# A minibinder against a DUF488 domain-containing protein

The target is a DUF488 domain-containing protein from Natrialbaceae, a family of salt-loving archaea. Its site spans helices and loops and mixes charged side chains, many of them arginines, with nonpolar ones.

Target sequence: MARGTITDASVRAIRHGLADLPADATRIGVLRWPPSRARAVVDETMPELGLPADLLASIRDAAAEMRLQGLCDEGAHNAAWERVGVGEAYRTHLETDADARDALAALDDRVAAGESLVLVCVESTETKRCHRTVLRAALEGVES

The binder has 63 residues and four helices. All structures and binding outcomes here come from computational prediction, and none from experiment.

Starting sequence: MSSIIYFLAKQLVEKYQETGSIEEAQNYVESLLEEYGVSEDAWDAILDASKEVFGVDLESLYQ

A model of the two together, with the target as the first chain:
């Protein structure tokens, strides 16, 4: 059996019927603090694959600074992402945190066995950077 | 925007600013939803109001 596919979607896109999701894909919420509204649209949650709390705090603080400097919400978020180095920090988290490593390995085994996945988080990646794109690249074996 | 959505968004933002914790702020607002009989479906509007009216994008903290 061929490897499963990997896609991603936001919670709101799923809730509003705007995500074109494979019928047989397993929806995995990759949120550190999955609220009930996210849990309602996913099959599983893996908080260990969300952003670490200290990284979230750093993004929040940097984004607040950017908004005070006049950037719009999306611009402030993305500039904070760049300033903090979120992509690299999250990649390091996936490589060094025992629970994150175990979760990533488990998902890789499931995909290798033919299970298709949808990685779900809150941000719309059309306008805002999100850790799920780093996670997806790690699962697909794509260099980033 | 309904006055209850505005009130709940204000409570969410103020509790978050007071505690530094999105989890505590969410739990507080969840208790208010129950008290006032407001559906969980209101959360999208509450989060939108927190961003649009109060300038605080709290939804991104759930990542």
């Amino acid at each position: 059996m061929a490897r499963g596919t990997i896609t991603d979607a936001s919670v709101r896109a799923i809730r509003h019927g705007l995500a074109d999701l494979p019928a047989d894909a397993t929806r995995i919420g990759v949120l550190r603090w999955p609220p009930s509204r996210a849990r309602a649209v996913v099959d599983e949650t893996m908080p260990e694959l969300g952003l670490p709390a200290d990284l979230l705090a750093s993004i929040r603080d940097a984004a607040a600074e950017m908004r005070l400097q006049g950037l719009c919400d999306e611009g402030a978020h993305n500039a904070a992402w760049e300033r903090v180095g979120v992509g690299e920090a999250y990649r390091t988290h996936l490589e060094t945190d025992a629970d994150a490593r175990d979760a990533l390995a488990a998902l890789d085994d499931r995909v290798a066995a033919g299970e298709s996945l949808v990685l779900v988080c809150v941000e719309s990646t059309e306008t805002k950077r999100c850790h799920r794109t780093v996670l997806r690249a790690a699962l697909e074996g794509v260099e980033s | 925007m309904s006055s209850i959505i505005y009130f709940l968004a204000k409570q969410l933002v103020e509790k978050y600013q007071e505690t530094g914790s999105i989890e505590e702020a969410q739990n507080y607002v969840e208790s208010l939803l129950e008290e006032y009989g407001v559906s969980e479906d209101a959360w999208d509007a509450i989060l939108d109001a927190s961003k649009e009216v109060f300038g605080v994008d709290l939804e991104s903290l759930y990542q």

At the start, the binder's third helix faces target R12, R15 and H16, its second helix meets target W33, and its C-terminal end lies along target R32 and W33. Replacements are always in the binder, and target residues are always labelled as such. Each design is made from the running best and compared with it, beginning with the starting sequence.

## The C-terminal end and its surroundings

Y to R at position 62 is predicted to impair binding severely. Y62 rests against target W33 and P35 while its backbone hydrogen bonds to that of target R32. With arginine, the model cannot place the binder reliably. An aromatic ring probably suits the tryptophan and proline surfaces better than a flexible cation does, especially in a site already rich in arginine.

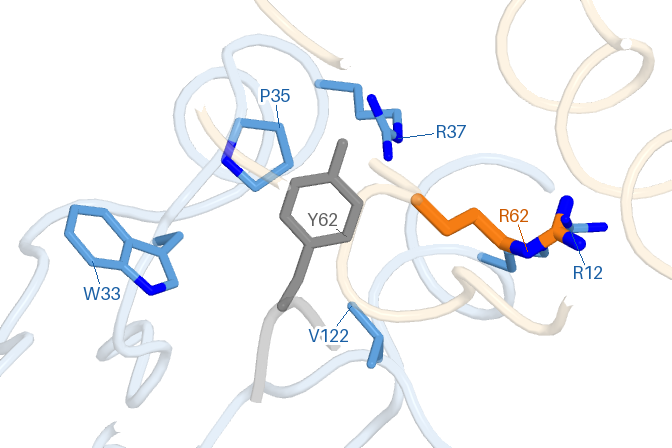
Y to R at position 62, overlaid on the earlier pose near target W33, P35 and R37, with the old side chain gray, the new one orange and target residues blue. These views use one predicted model apiece and draw its polar contacts as dashes; the discussion ignores those that don't recur across predictions.

E to R at position 59 is expected to reduce affinity. In the fourth helix, E59 forms a salt bridge with target R12 and lies against target V122. The new design has no dependable pose, but reversing the charge would plausibly turn attraction to that arginine into repulsion.

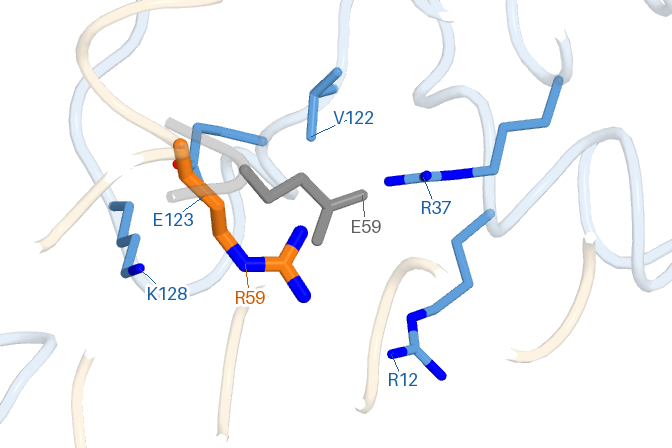
E to R at position 59, with target R12, V122 and E123.

With K to M at position 51 and E to R at position 59 together, the binder is far less likely to bind, by the model. K51 lies against target D73 and pairs with its charge, although it also sits near the positive target K128. Methionine offers a long side chain but no salt bridge. The pose is uncertain, yet the loss exceeds that from R59 alone, suggesting that the lysine is useful.

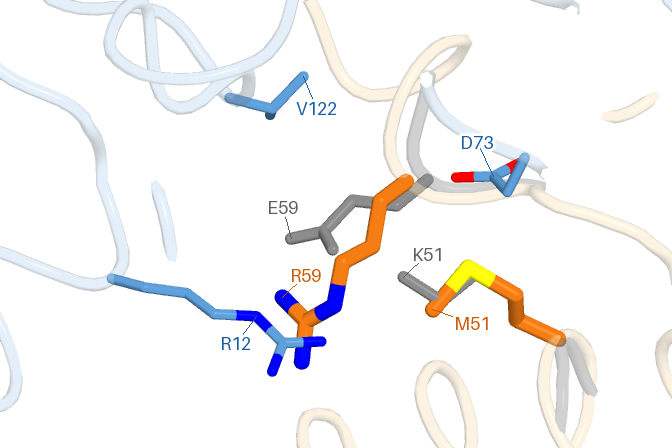
K to M at position 51 and E to R at position 59, overlaid on the earlier pose beside target R12, D73 and V122.

Combining E to R at position 59 with Q to L at position 63 is predicted to be harmful. The terminal Q63 makes backbone hydrogen bonds with target R32 and L51, nestles among target L51, C121, E123 and H131, and hydrogen bonds to target E123. Leucine lacks its polar amide, and no clear binding geometry emerges. Since R59 alone gives a broadly similar setback, this design says little about the leucine.

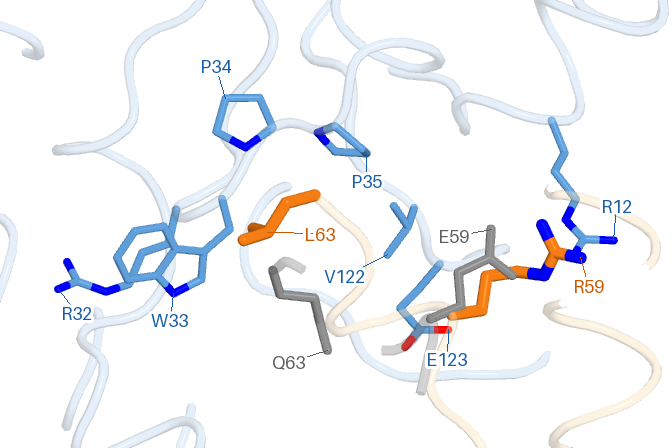
Q to L at position 63 and E to R at position 59, overlaid on the earlier pose near target R12, R32, V122 and E123.

The modelled interface deteriorates with D to R at position 57. D57, in the loop before the fourth helix, forms a salt bridge with target K128 but lies close to the acidic target D73 and E123. Arginine might seem a good partner for those acids, yet the binder's placement becomes uncertain. The pairing with the lysine may matter more than the nearby repulsion.

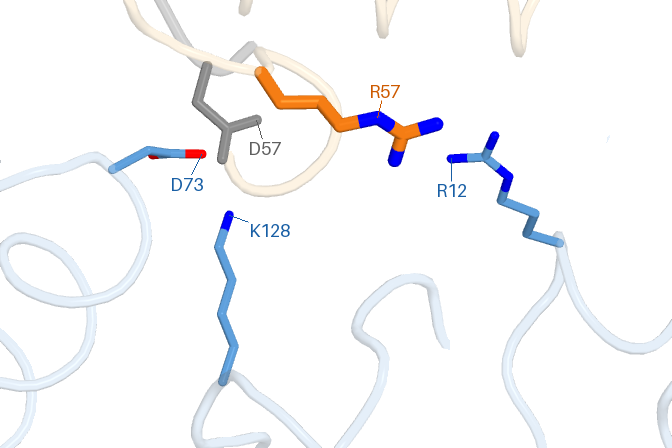
D to R at position 57, with target R12, D73 and K128.

E to Y at position 59 is predicted to impair binding. Tyrosine could in principle cover target V122, but it cannot replace the glutamate's salt bridge to target R12, and the model finds no convincing arrangement. Both a neutral and a positive residue fall short here, which points to the value of the acid itself.

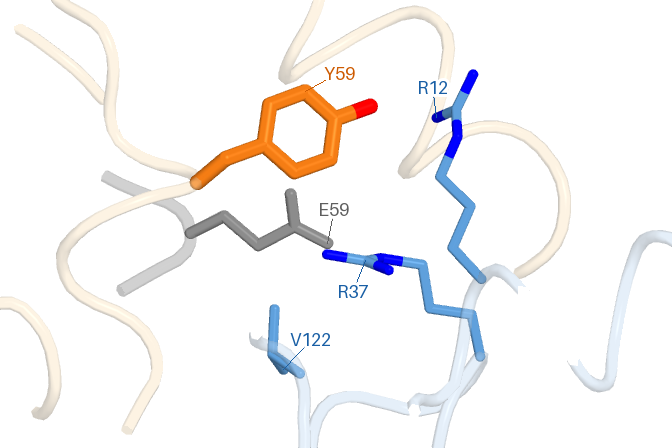
E to Y at position 59, with target R12, R37 and V122.

E to L at position 30, together with Q to D at position 63, is expected to reduce affinity sharply. E30 only grazes target S36, whereas Q63 is closely surrounded. Aspartate would shorten that side chain and bring negative charge toward target E123. This is a plausible cause, but the pose is unreliable and neither replacement is isolated.

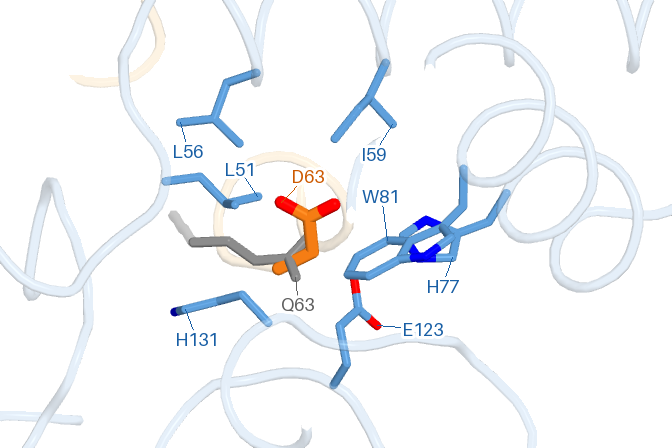
Q to D at position 63, overlaid on the earlier pose among target L51, E123 and H131.

Y to R at position 16 and E to G at position 59 make the modelled interface deteriorate greatly. Y16 hydrogen bonds to target R60, which an arginine could repel. Glycine removes the side chain that meets target R12 and V122, and it tends to destabilize helices. Either may contribute, as no trustworthy pose remains to examine. The starting sequence is still the running best.

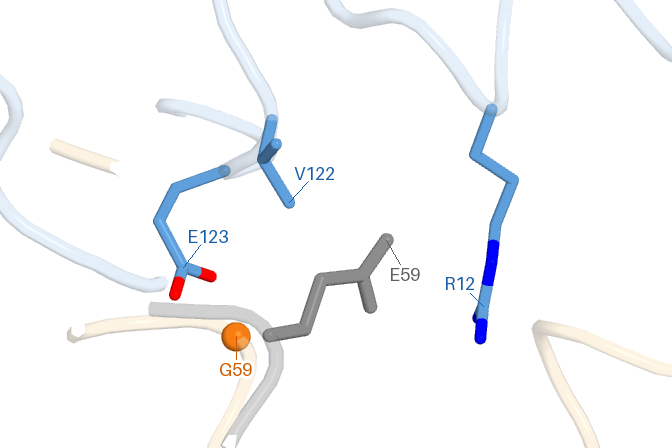
E to G at position 59, with target R12, V122 and E123.

## Around target R60 and R12

Y to L at position 36 with V to E at position 56 is expected to enhance affinity. Position 36 has no lasting contact with the target before or after. V56 has none either, but the longer, acidic E56 forms a salt bridge with target R60. Elsewhere, Y62 gains a backbone hydrogen bond with target W33, and Q63 shifts its packing from target E123 to target V122. The hydrogen bonds from Y16 to target R60 and from E40 to target S36 disappear. The new salt bridge is an appealing explanation, although L36 could act through the binder's fold. Both replacements enter the running best.

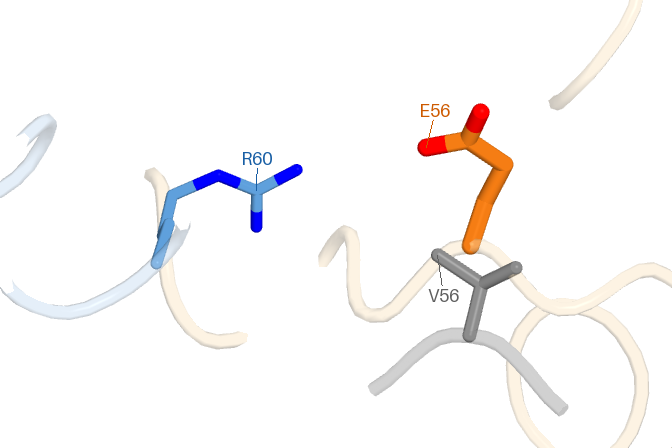
V to E at position 56, with target R60.

A design with D to H at position 48 and Q to M at position 63 is less likely to bind, by the model. D48 forms a salt bridge with target R12, which a mostly neutral histidine cannot reproduce. Q63 lies against target L51, C121 and V122, where methionine might seem at home. The new contacts cannot be read with confidence, so the cost cannot be assigned to either replacement, and neither is kept.

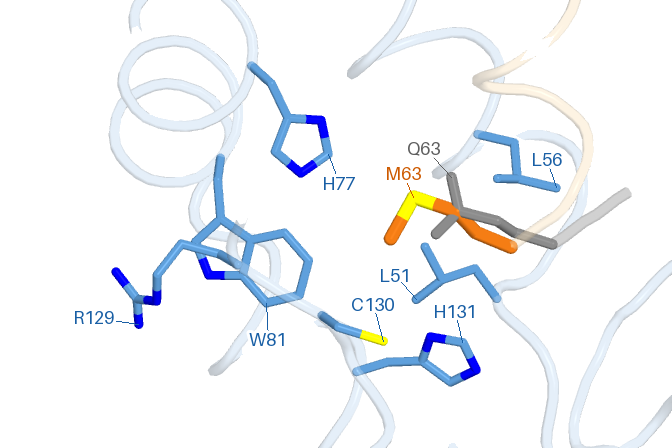
Q to M at position 63, with target L51, C130 and H131.

## The second helix and target W33

Q to D at position 26 is predicted to improve binding greatly. Q26 leans on target P35, while the shorter D26 sits against target W33 and forms a salt bridge with target R37. Other contacts appear too: E30 hydrogen bonds to target S36, Y62 hydrogen bonds to target R37, and Q63 again touches target E123. The gain belongs to this single replacement, though it could reflect either the shorter reach or the charge. D26 is carried forward.

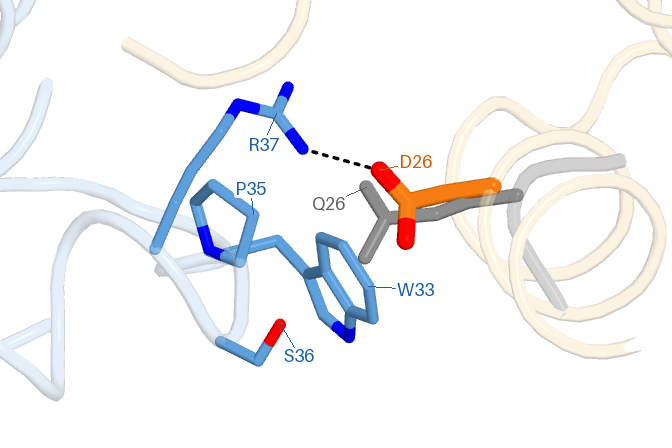
Q to D at position 26, with target W33, P35, S36 and R37.

G to E at position 20 plus D to N at position 26 is predicted to be harmless, with no clear gain. Position 20 makes no persistent target contact in either form. N26 stays against target W33 and exchanges the salt bridge to target R37 for a hydrogen bond. Y62 gains packing against that arginine, while D44 loses its salt bridge to target R15. This suggests that a short polar side chain matters more than charge at position 26. The running best keeps G20 and D26.

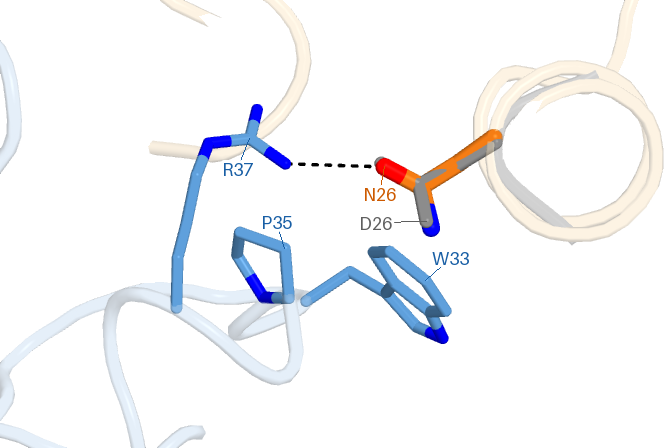
D to N at position 26, with target W33, P35 and R37.

E to Q at position 23 and L to M at position 33 leave expected affinity about the same. Q23 still lies against target W33 but lacks the hydrogen bond that E23 makes to it. Neither residue at position 33 engages the target steadily, and E40 recovers its hydrogen bond to target S36. These replacements are not retained.

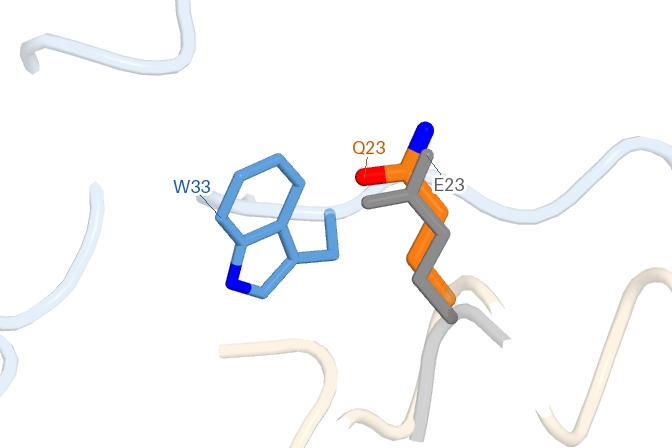
E to Q at position 23, with target W33.

## The third and fourth helices at target R12

D to V at position 44 with E to D at position 59 is predicted to be very harmful. D44 forms salt bridges with target R12 and R15 and a hydrogen bond with target H16, whereas valine merely brushes target R12. D59 keeps the charge of E59 but is a methylene shorter, loses the contacts with target R12 and V122, and sits near the acidic target E123. The salt bridges from D48 to target R12 and from D57 to target K128 also vanish, and new contacts, such as Y16 with target R60, do not compensate. Together the replacements appear to unsettle the whole charged network.

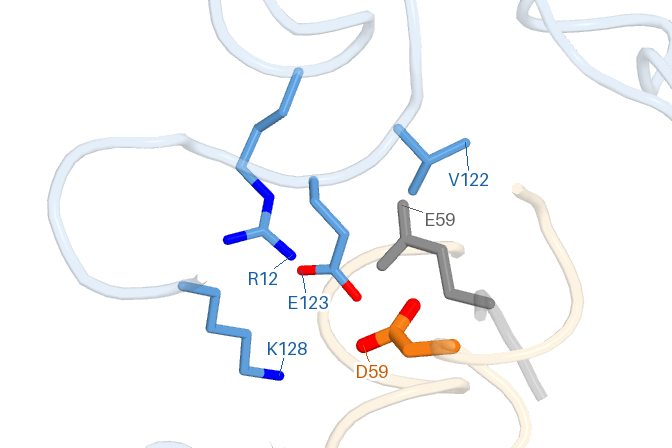
E to D at position 59, with target R12, V122, E123 and K128.

On its own, D to L at position 44 is expected to reduce affinity. Leucine fits against target R12 and H16, but the aspartate's salt bridges and hydrogen bond are gone, and Y62 loses its backbone bond with target W33. Nonpolar contact seems a poor substitute for a carboxylate on this basic patch.

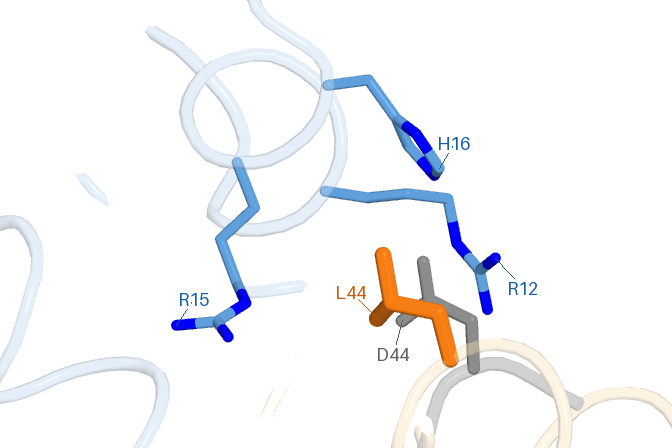
D to L at position 44, with target R12, R15 and H16.

After L to F at position 47 and E to D at position 59, the modelled interface deteriorates badly. L47 only skims target R12 and R37, and the larger F47 presses against the latter. D59 touches target V122 but again misses target R12 and lies near target E123. E23 gains a salt bridge with target R32, yet Y62 loses its backbone bond to that residue, and D57 and S60 lose hydrogen bonds to target R60. Aspartate may be too short at position 59, though it is never tested alone and the bulk of F47 could contribute. The running best is unchanged.

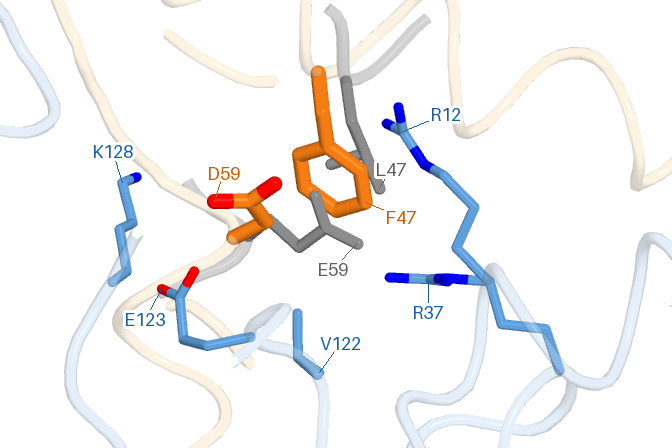
E to D at position 59 and L to F at position 47, with target R12, R37, V122 and E123.

## The flanks at target W33 and R60

E to Q at position 23, now alone, is predicted to be harmless but no real help. The hydrogen bond to target W33 goes while contact with its ring persists, so that bond appears dispensable. E23 stays in the running best.

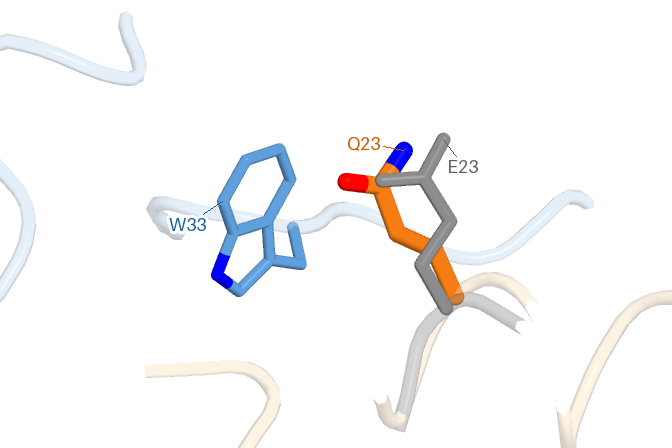
E to Q at position 23, beside target W33.

With E to Q at position 23 and E to L at position 56, the design is about as likely to bind as before, by the model. Q23 again keeps only its packing against target W33. In the current running best, E56 makes just a glancing contact with target R60, and L56 has a similarly faint one with target R67. Hydrogen bonding to target R60 passes from D57 and S60 to Y16. The acid at position 56 thus seems inessential here, a reason for caution in crediting it with the earlier gain. Neither replacement is adopted.

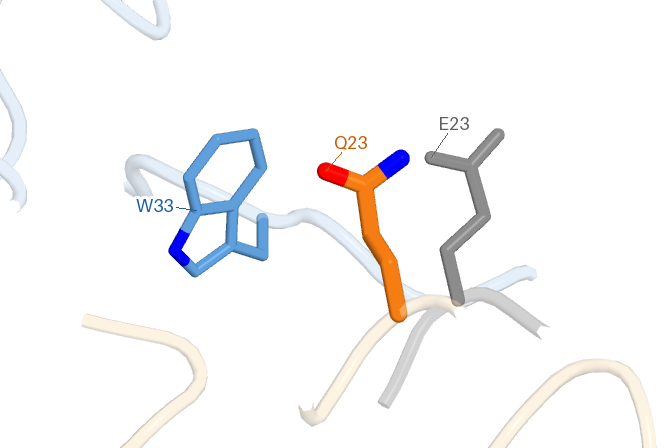
E to Q at position 23, shown against target W33.

L to M at position 12 with D to N at position 26 is predicted to be helpful. Neither leucine nor methionine at position 12 holds a steady contact with the target. N26 remains against target W33 but gives up the salt bridge to target R37. Y62 gains packing against that arginine, and Q63 loses packing against target C121 and E123. These contacts do not readily explain the gain. M12 might adjust the binder internally, but neither replacement is tested alone. Both are carried forward.

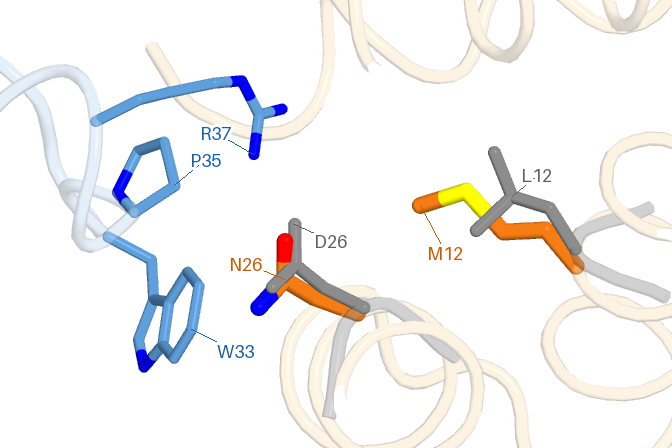
D to N at position 26 and L to M at position 12, with target W33, P35 and R37.

## The whole interface

The design with M12, N26, L36 and E56 is the best overall. Its modelled interface is confident, and it is predicted to be far more likely to bind than the start.

Final sequence: MSSIIYFLAKQMVEKYQETGSIEEANNYVESLLEELGVSEDAWDAILDASKEVFGEDLESLYQ

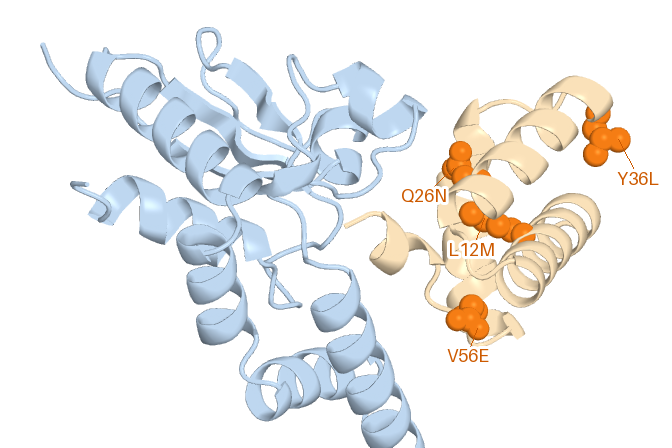
The whole final complex, with the target pale blue, the binder pale orange and side chains that differ from the start as orange spheres.

The predictions favor an acidic binder face against target R12 and R15. D44, D48 and E59 all pair with target R12, while D41 and D44 pair with target R15. Position 44 does better with aspartate than with a nonpolar residue, and position 59 appears to need both the charge and the length of glutamate. Nearby, the favored design keeps K51 opposite target D73 and D57 opposite target K128.

Around target W33, P35 and R37, the predictions favor aromatic Y62 and a short polar residue, D or N, at position 26. The backbones of Y62 and Q63 fasten the binder's end to the target's loops. Keeping glutamine at position 63 is the cautious choice, although its replacements only come paired with others. Position 23 accepts E or Q, and position 56 tolerates leucine, even though E56 pairs with target R60 in the final model. M12 and L36 accompany gains without a demonstrated role.

The predictions argue against arginine at positions 57, 59 and 62, against shortening E59, and against trading the salt bridges to target R12 and R15 for hydrophobic bulk.